Q: The target is restriction endonuclease subunit S from Bacteroidaceae, possibly a single domain of it.

Target sequence: MGKPNVRIAECLECTSSTLQESEVSEVGTYPVYGANGIVGYLDSYNTSDEAIIYIVKDGSGVGSVAYVKGRCSATGTLNILTAQKDYSLQFLYYLLKVFNYDPYKTGMAIPHIYFKDYGKTKIFCPSYNVQLLYARMLVAIDTKLLTEEKYLYRLNCQKQYLLRQMFI

Starting minibinder sequence: MSSEKFREEIFKAFFKLAPLASGGDSPNEKIAKKLLDRFYEAYERVVNSDDEKKAIKDLKKVLKDILDFLEEVEEEEEEED

The predicted pose of the binder on its target:
Amino acid sequence: MGKPNVRIAECLECTSSTLQESEVSEVGTYPVYGANGIVGYLDSYNTSDEAIIYIVKDGSGVGSVAYVKGRCSATGTLNILTAQKDYSLQFLYYLLKVFNYDPYKTGMAIPHIYFKDYGKTKIFCPSYNVQLLYARMLVAIDTKLLTEEKYLYRLNCQKQYLLRQMFI
Amino acid sequence: MSSEKFREEIFKAFFKLAPLASGGDSPNEKIAKKLLDRFYEAYERVVNSDDEKKAIKDLKKVLKDILDFLEEVEEEEEEED
């Protein structure tokens, strides 16, 4: 099938959190994610033991998505997305990462998106085995390019450190 | 161009190309299938190559060809309708 064939809500389950940033600590076993990434830690978690996608549902970063493995919590600024049976969460993460949320944004000063709205959008989703193939390829490219970026960043930090040590 | 922006361009191009490559046998769908094959080959070189700079350069070339093709497809759709 070369055309959009399933709704996002058929591929993903959305849950929400009531956890507030004021409830998190600077130390703990499991990370807590908010709109701008890790906002702290707790010794408990509010997600499944599996991987999740979280998406920022309001604010200036609305529509930003992340793929997270392991036990964690998400604050109330995020929707937590998990894959329905026979859908690859990893494949869907990359699709959502480039999905256009602008038609679903509401609120002029503080934009919001709702799963009940963007979840109705049809996307192209091939068979499960093809999703896995595509996910593997996309992960490999993403990981390789990110690793190269981290290496260049560390080289630059070492360069800046060495330049600062060269007092003459 | 930032690495995050470049990665997003790759993913956007892929998600526009893959549906066309999964369709029938029109001229554009045949071109899309060939481009997806080239993208897959470039991916394998990025993952497996000893020369990472060359492999990434080859991937960028495939991405450019994909983006040029997709632009032509969009222009054709606008002109025909």

All structures here are computed models of binder and target, so the binding outcomes are predictions, not measurements.

How does making E4K, S22A and Y43K in the binder affect binding?

A: It boosts predicted binding, so this mutant becomes the parent, the design on which further changes are made. Binder Lys43 keeps the tyrosine's contacts with target Met137 and Ile141 but gives up Ala140. Ala22 meets target Phe124 as the serine does, and Lys4 just grazes target Glu149. These small differences don't explain the gain.

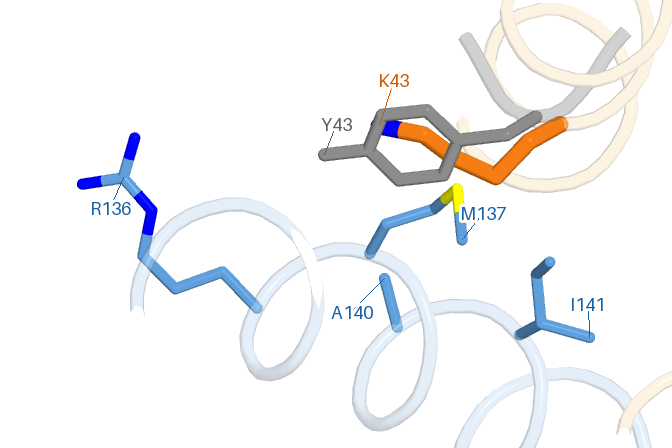
Y43K, with the old side chain in gray, the new one in orange, and target Arg136, Met137, Ala140 and Ile141 in blue. These views use one predicted model apiece and draw its polar contacts as dashes; a bond that most other predictions lack is treated as absent in the text.

Q: Would a mutant with S3E, F11L, K12V and A22M bind more weakly than the parent, or more strongly?

A: More weakly, the prediction says, so the parent stays. Binder position 3 loses its hydrogen bond to target Glu149 and sets an acid against it, while Leu11 trades target Asp142 for Val98. Met22 reaches more of the target, but perhaps not enough to offset the like charges and the missing ring.

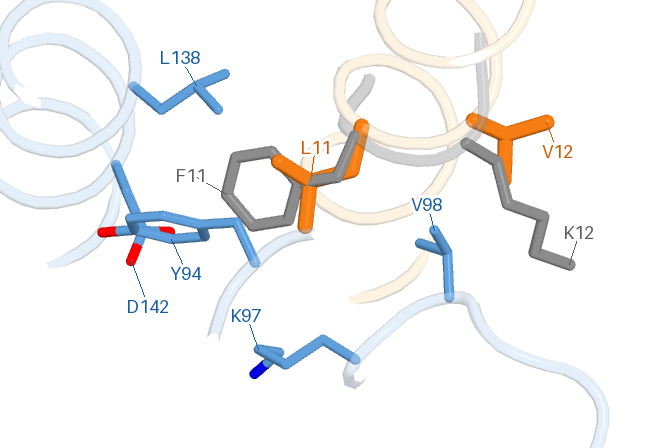
F11L and K12V beside target Tyr94, Lys97, Val98, Leu138 and Asp142.

Q: Do F11N, G23L, F39Y and E52L make this a weaker binder?

A: Yes, far weaker in the prediction, with no reliable placement on the target. In the parent, Phe11 lies against target Tyr94, Lys97, Leu138 and Asp142, and Glu52 forms a salt bridge with target Lys144. A small, polar asparagine probably cannot replace that ring, though the other changes may contribute.

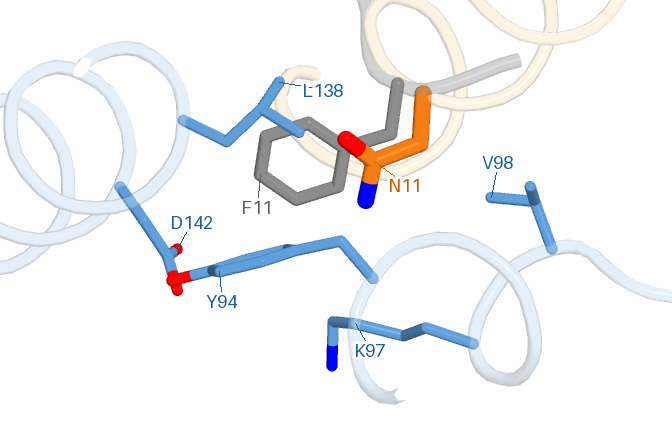
F11N laid onto the parent's pose, with target Tyr94, Lys97, Val98, Leu138 and Asp142.

Q: If E8R, F11Y and F14L go into the binder, is the complex more or less stable?

A: Much less stable, as modelled. Binder Arg8 gains a hydrogen bond to the backbone of target Lys97, and Tyr11 gains one to target Asp142, but Leu14 no longer reaches target Met137. Hydrogen bonds must compete with water, and these may not repay the loss of nonpolar packing.

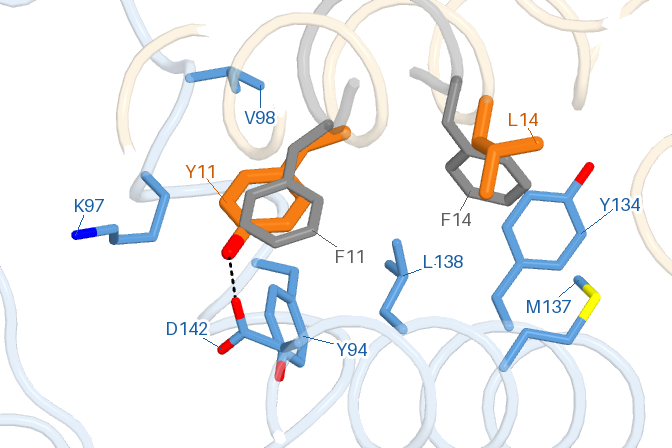
F11Y and F14L among target Tyr94, Lys97, Val98, Tyr134, Met137, Leu138 and Asp142.

Q: Do F6L, Y40L, V46W and V47K reduce the binder's affinity?

A: Yes, predicted affinity falls sharply. Binder Leu6 loses the ring's contact with target Leu145, and Leu40 keeps target Met137 but lets go of Leu133 and Tyr134. Lys47 swaps contact with target Ala140 for a place near the positive Arg136. Thinner packing and charge repulsion are both plausible causes.

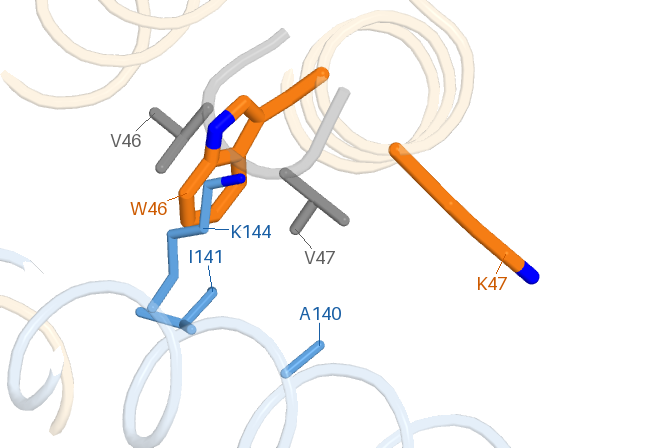
V46W and V47K next to target Ala140, Ile141 and Lys144.

Q: Is the mutant with S3P, F14M, K43E and V47A an improvement in binding?

A: No, it is a large predicted regression, and its position on the target is uncertain. The changes remove the binder's Ser3 hydroxyl, which bonds to target Glu149, and its Phe14 ring, which covers target Tyr134, Met137 and Leu138. Flexible methionine may fill that space poorly, but its effect can't be separated from the rest.

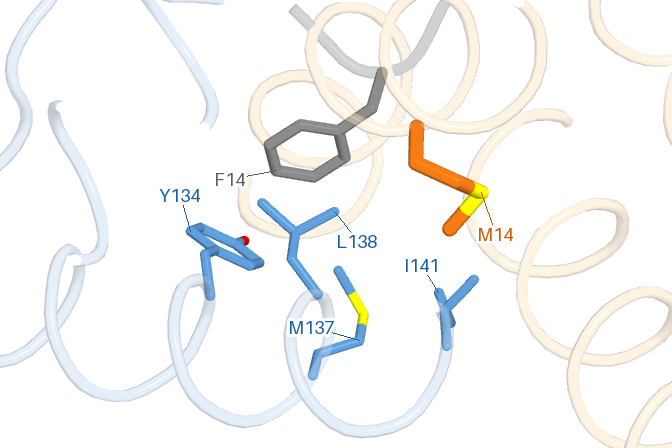
F14M with target Tyr134, Met137, Leu138 and Ile141.

Q: What do S3V, K12E, F39P and E52L do to binding?

A: They severely erode predicted binding. Binder Pro39 keeps target Met137 but loses Ile141, and proline probably distorts the binder's second helix. Leu52 finds target Glu148 and Leu152 at the cost of the salt bridge to Lys144. Target Glu149 also loses its hydrogen bond from binder Ser3 and its salt bridge from Arg7.

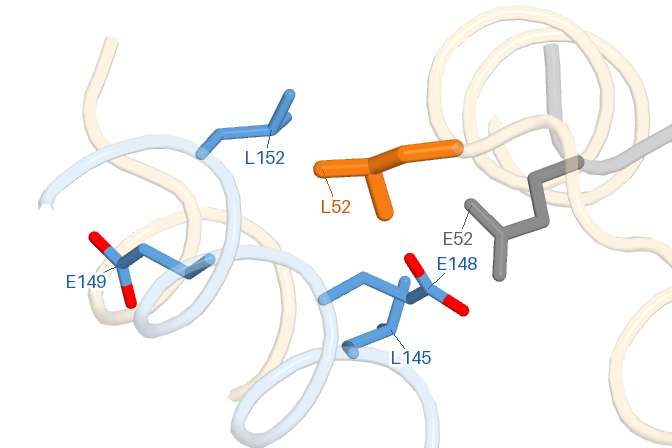
E52L, with the parent laid onto the new pose, near target Leu145, Glu148, Glu149 and Leu152.

Q: Would S3E, F39Y, Y40F and I56E give weaker or stronger binding than the parent?

A: Far weaker binding is expected, and no dependable complex emerges. In the parent, Ile56 rests on target Leu145, and Phe39 on target Met137 and Ile141. A charge and a hydroxyl likely suit those greasy surfaces poorly, and binder Glu3 could repel target Glu149.

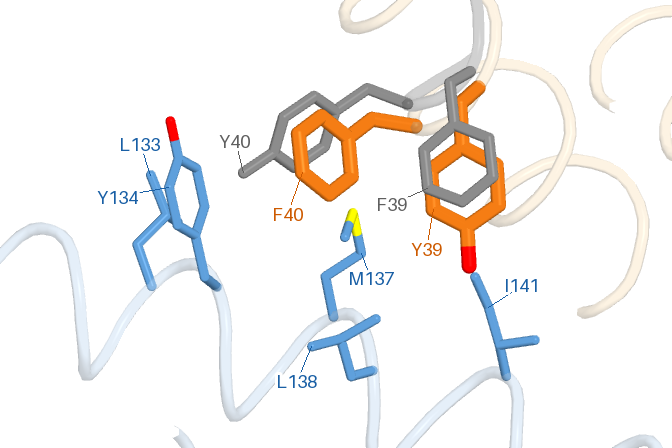
Y40F and F39Y laid onto the parent's pose, with target Leu133, Tyr134, Met137, Leu138 and Ile141.

Q: Does F15R make this a weaker binder?

A: Yes, it is predicted to be much weaker, with no clear binding arrangement. Phe15, on the binder's first helix, nestles among target Phe91, Tyr94, Leu95 and Leu138. This change comes alone, so the loss belongs to it, presumably because charged arginine is costly to bury in a hydrophobic patch.

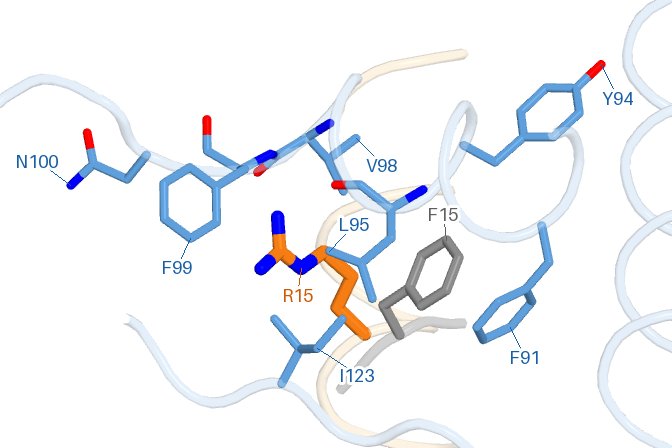
F15R laid onto the parent's pose, with target Phe91, Tyr94, Leu95, Val98, Phe99, Asn100 and Ile123.

Q: With L67E in the binder, would the complex be more or less stable?

A: More stable, by prediction, and this mutant becomes the parent. Position 67, on the binder's third helix, has no lasting target contact before or after. Elsewhere, binder Val46 and Val47 pick up target Ile141 as Phe39 leaves it, Ile56 draws back from target Leu145, and Arg7 loses its salt bridge to target Glu149. The contacts don't explain the gain, which may be indirect.

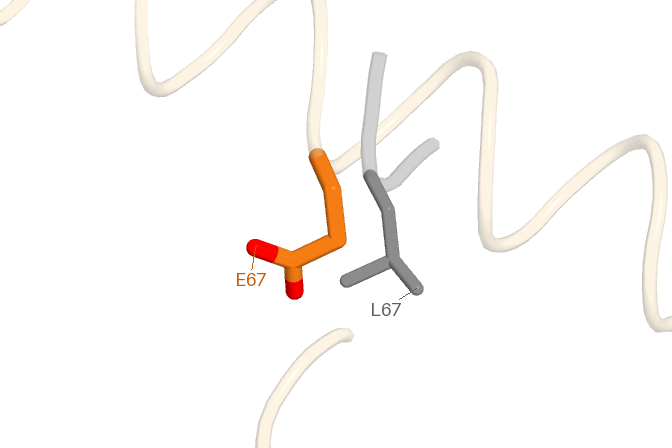
L67E, with no target residue close enough to be drawn.

Q: Do R7Y, F11L, E52A and E77R lower affinity for the target?

A: Yes, computed affinity seems to decrease. Binder Tyr7 gains contact with target Tyr94 and Ile141 and a hydrogen bond to the backbone of Leu138, but cannot keep arginine's salt bridge to Asp142. Binder Leu11 again loses that same aspartate. Either the lost charge pair or the smaller side chain at 11 could be responsible.

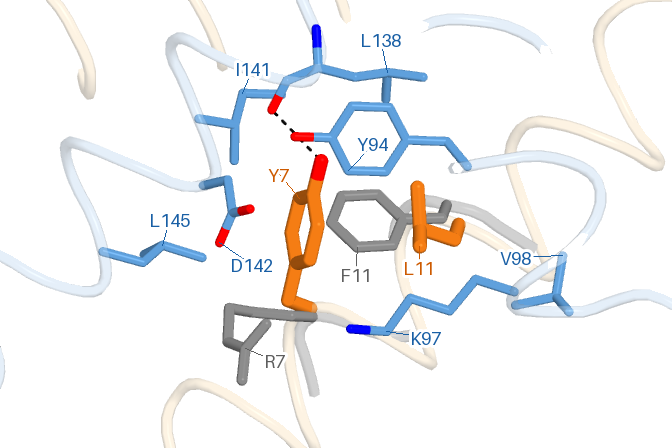
R7Y and F11L with target Tyr94, Lys97, Val98, Leu138, Ile141, Asp142 and Leu145.

Q: Do E29F, F39E and I56L amount to an improvement?

A: No, a regression in predicted binding. Binder position 29 loses its hydrogen bond to the backbone of target Met1, and both position 39 and Phe14 part from target Met137. Leu56, like the isoleucine, only skims target Leu145. Glutamate is probably a poor neighbour for the nonpolar Met137.

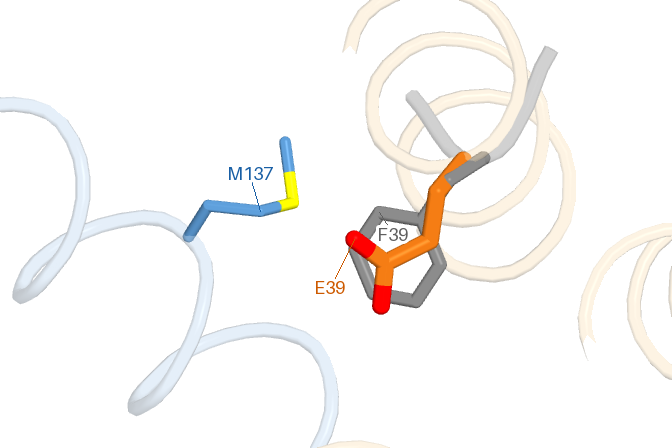
F39E and target Met137.

Q: How do S3L, A18I, V46I and E52L alter binding?

A: They strengthen it in the model, making this mutant the parent. Where binder Ala18 touches only target Tyr134, Ile18 also reaches Phe91 and Phe124, plausibly filling out an aromatic pocket. Leu3 lies along target Glu148 and Glu149, Ile46 shifts from target Ile141 to Lys144, and Leu52 removes a like charge beside target Glu148. Binder Arg7 also regains its salt bridge to target Glu149. The credit goes to the group.

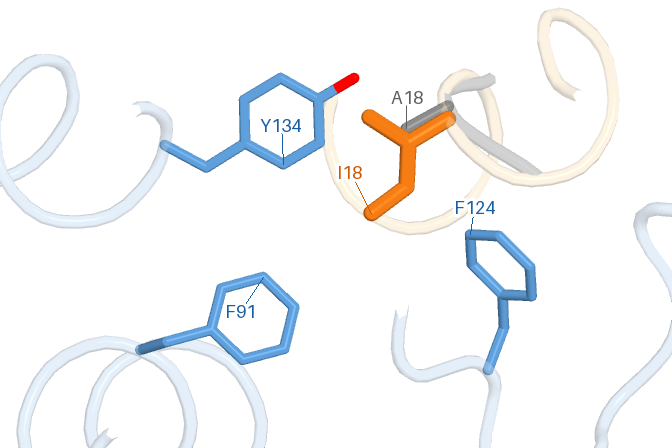
A18I with target Phe91, Phe124 and Tyr134.

Q: Would a mutant carrying R7Q, F11Y, F14Y and P19L bind more weakly or more strongly?

A: Much more weakly, going by the prediction. Binder Gln7 offers a hydrogen bond to target Asp142 in place of salt bridges to Asp142 and Glu149. The tyrosines keep the phenylalanines' contacts but bring hydroxyls to a largely nonpolar surface, and Ile18 slips off target Phe91 and Phe124. Added contacts, including a backbone hydrogen bond from Leu19 to target Gly2, apparently don't compensate.

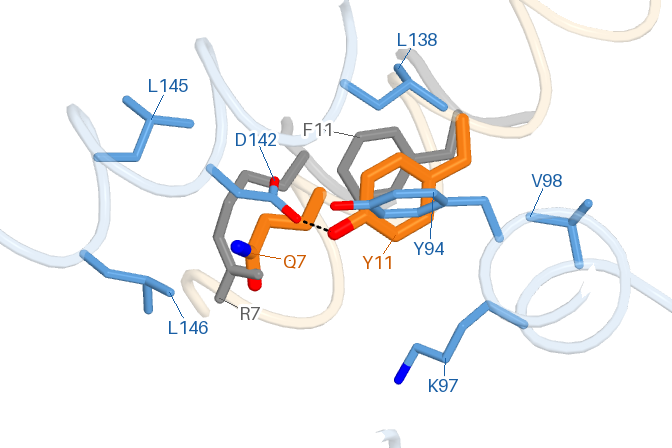
F11Y and R7Q with target Tyr94, Lys97, Val98, Leu138, Asp142, Leu145 and Leu146.

Q: Is the binder weaker with E8A, F11D, F14M and A22L?

A: Yes, far weaker as computed, and it can't be placed with any certainty. The parent's Phe11 and Phe14 both lean on target Leu138, and this mutant removes both rings. Asp11 would also bring a negative charge near target Asp142, which likely adds to the damage.

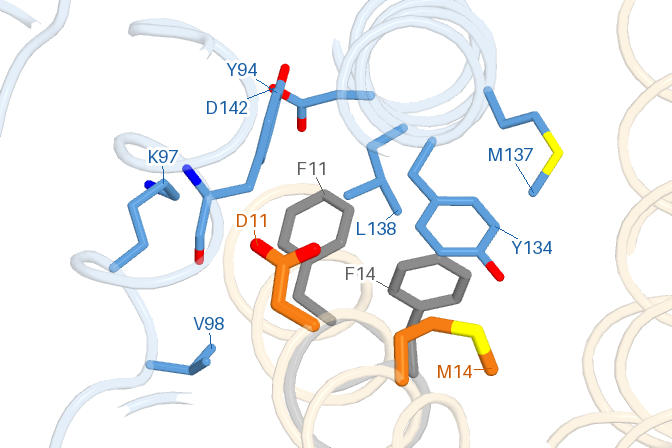
F11D and F14M laid onto the parent's pose, with target Tyr94, Lys97, Val98, Tyr134, Met137, Leu138 and Asp142.

Q: If L3S, F6L, K43Y and L70V go in, is the complex more or less stable?

A: Predicted stability is about equal, so the parent stays. Binder Ser3 gives up target Glu148 but hydrogen bonds to Glu149. Leu6 holds on to target Leu145 this time, Tyr43 matches lysine's contacts with target Met137 and Ile141, and position 70 remains outside the interface. These positions seem tolerant, unless opposing effects cancel.

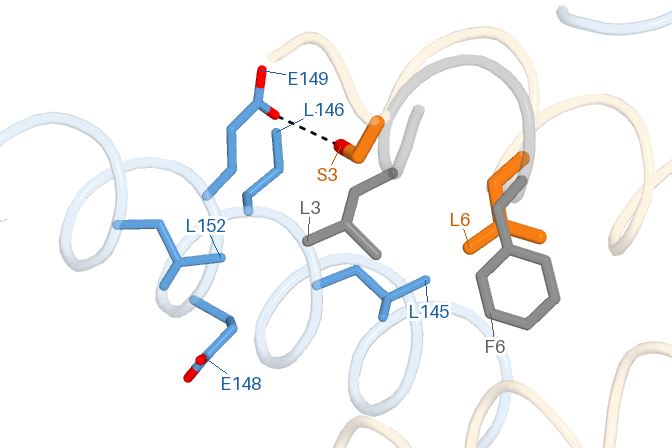
L3S and F6L near target Leu145, Leu146, Glu148, Glu149 and Leu152.

Q: Do L3N, I10P, K12R and L59F reduce affinity?

A: Yes, modelled affinity drops steeply. Binder Asn3 loses target Glu148 and Glu149, while Arg12 still meets target Val98 and Phe59 settles against target Ile141. Position 10 has no persistent target contact either way, but proline there probably disrupts the helix carrying binder Phe11, Phe14 and Phe15.

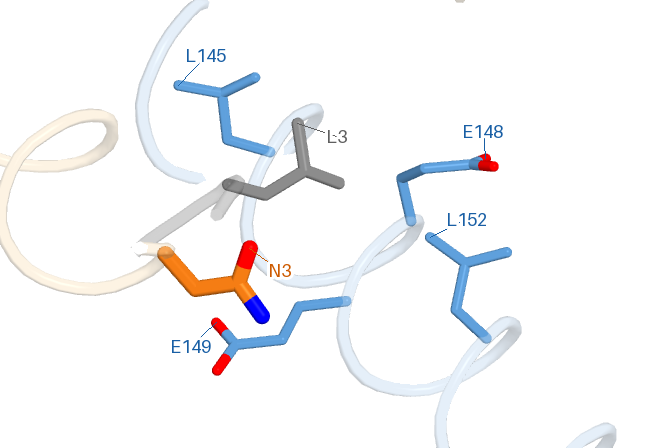
L3N with target Leu145, Glu148, Glu149 and Leu152.

Q: Which design comes out best overall?

A: The current parent, which carries S3L, E4K, A18I, S22A, Y43K, V46I, E52L and L67E. It is predicted to bind far better than the starting design, with a confidently modelled interface.

Final sequence: MSLKKFREEIFKAFFKLIPLAAGGDSPNEKIAKKLLDRFYEAKERIVNSDDLKKAIKDLKKVLKDIEDFLEEVEEEEEEED

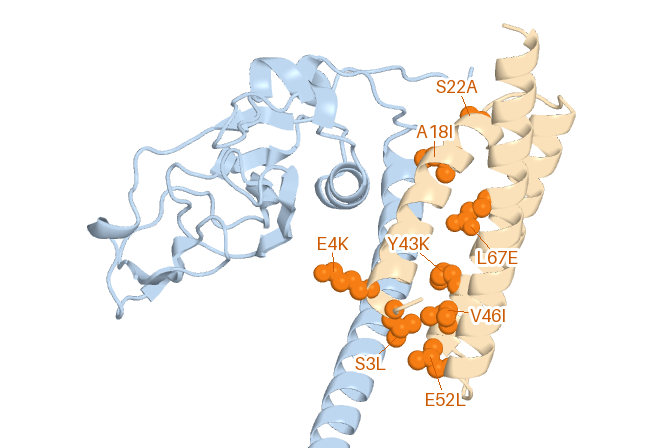
The whole final complex, with the target in pale blue, the binder in pale orange, and side chains that differ from the start as orange spheres.

Q: What does this target want from a binder?

A: The predictions favor a hydrophobic face on the binder's first helix, with Phe11, Phe14, Phe15 and Ile18 covering target Phe91, Tyr94, Leu95, Phe124, Tyr134, Met137 and Leu138. The case for Phe15 is the most direct, since it is changed alone. Every mutant that replaces Phe11 or Phe14 also fares worse, even with tyrosine, though always alongside other changes.

Around that face, they favor a positive Arg7 to pair with target Asp142 and Glu149, a nonpolar Phe39 against target Met137 and Ile141, and hydrophobic side chains at binder positions 6 and 56 against target Leu145. An uncharged residue at binder position 52 may help beside target Glu148. Binder positions 3 and 43 allow some choice, and glutamate is preferred to leucine at 67, away from the interface.

They argue against charged or small polar replacements for the central rings, prolines within the contacting helices, and like charges facing target Arg136, Asp142 or Glu149. Extra hydrogen bonds don't appear to make up for lost hydrophobic packing or salt bridges.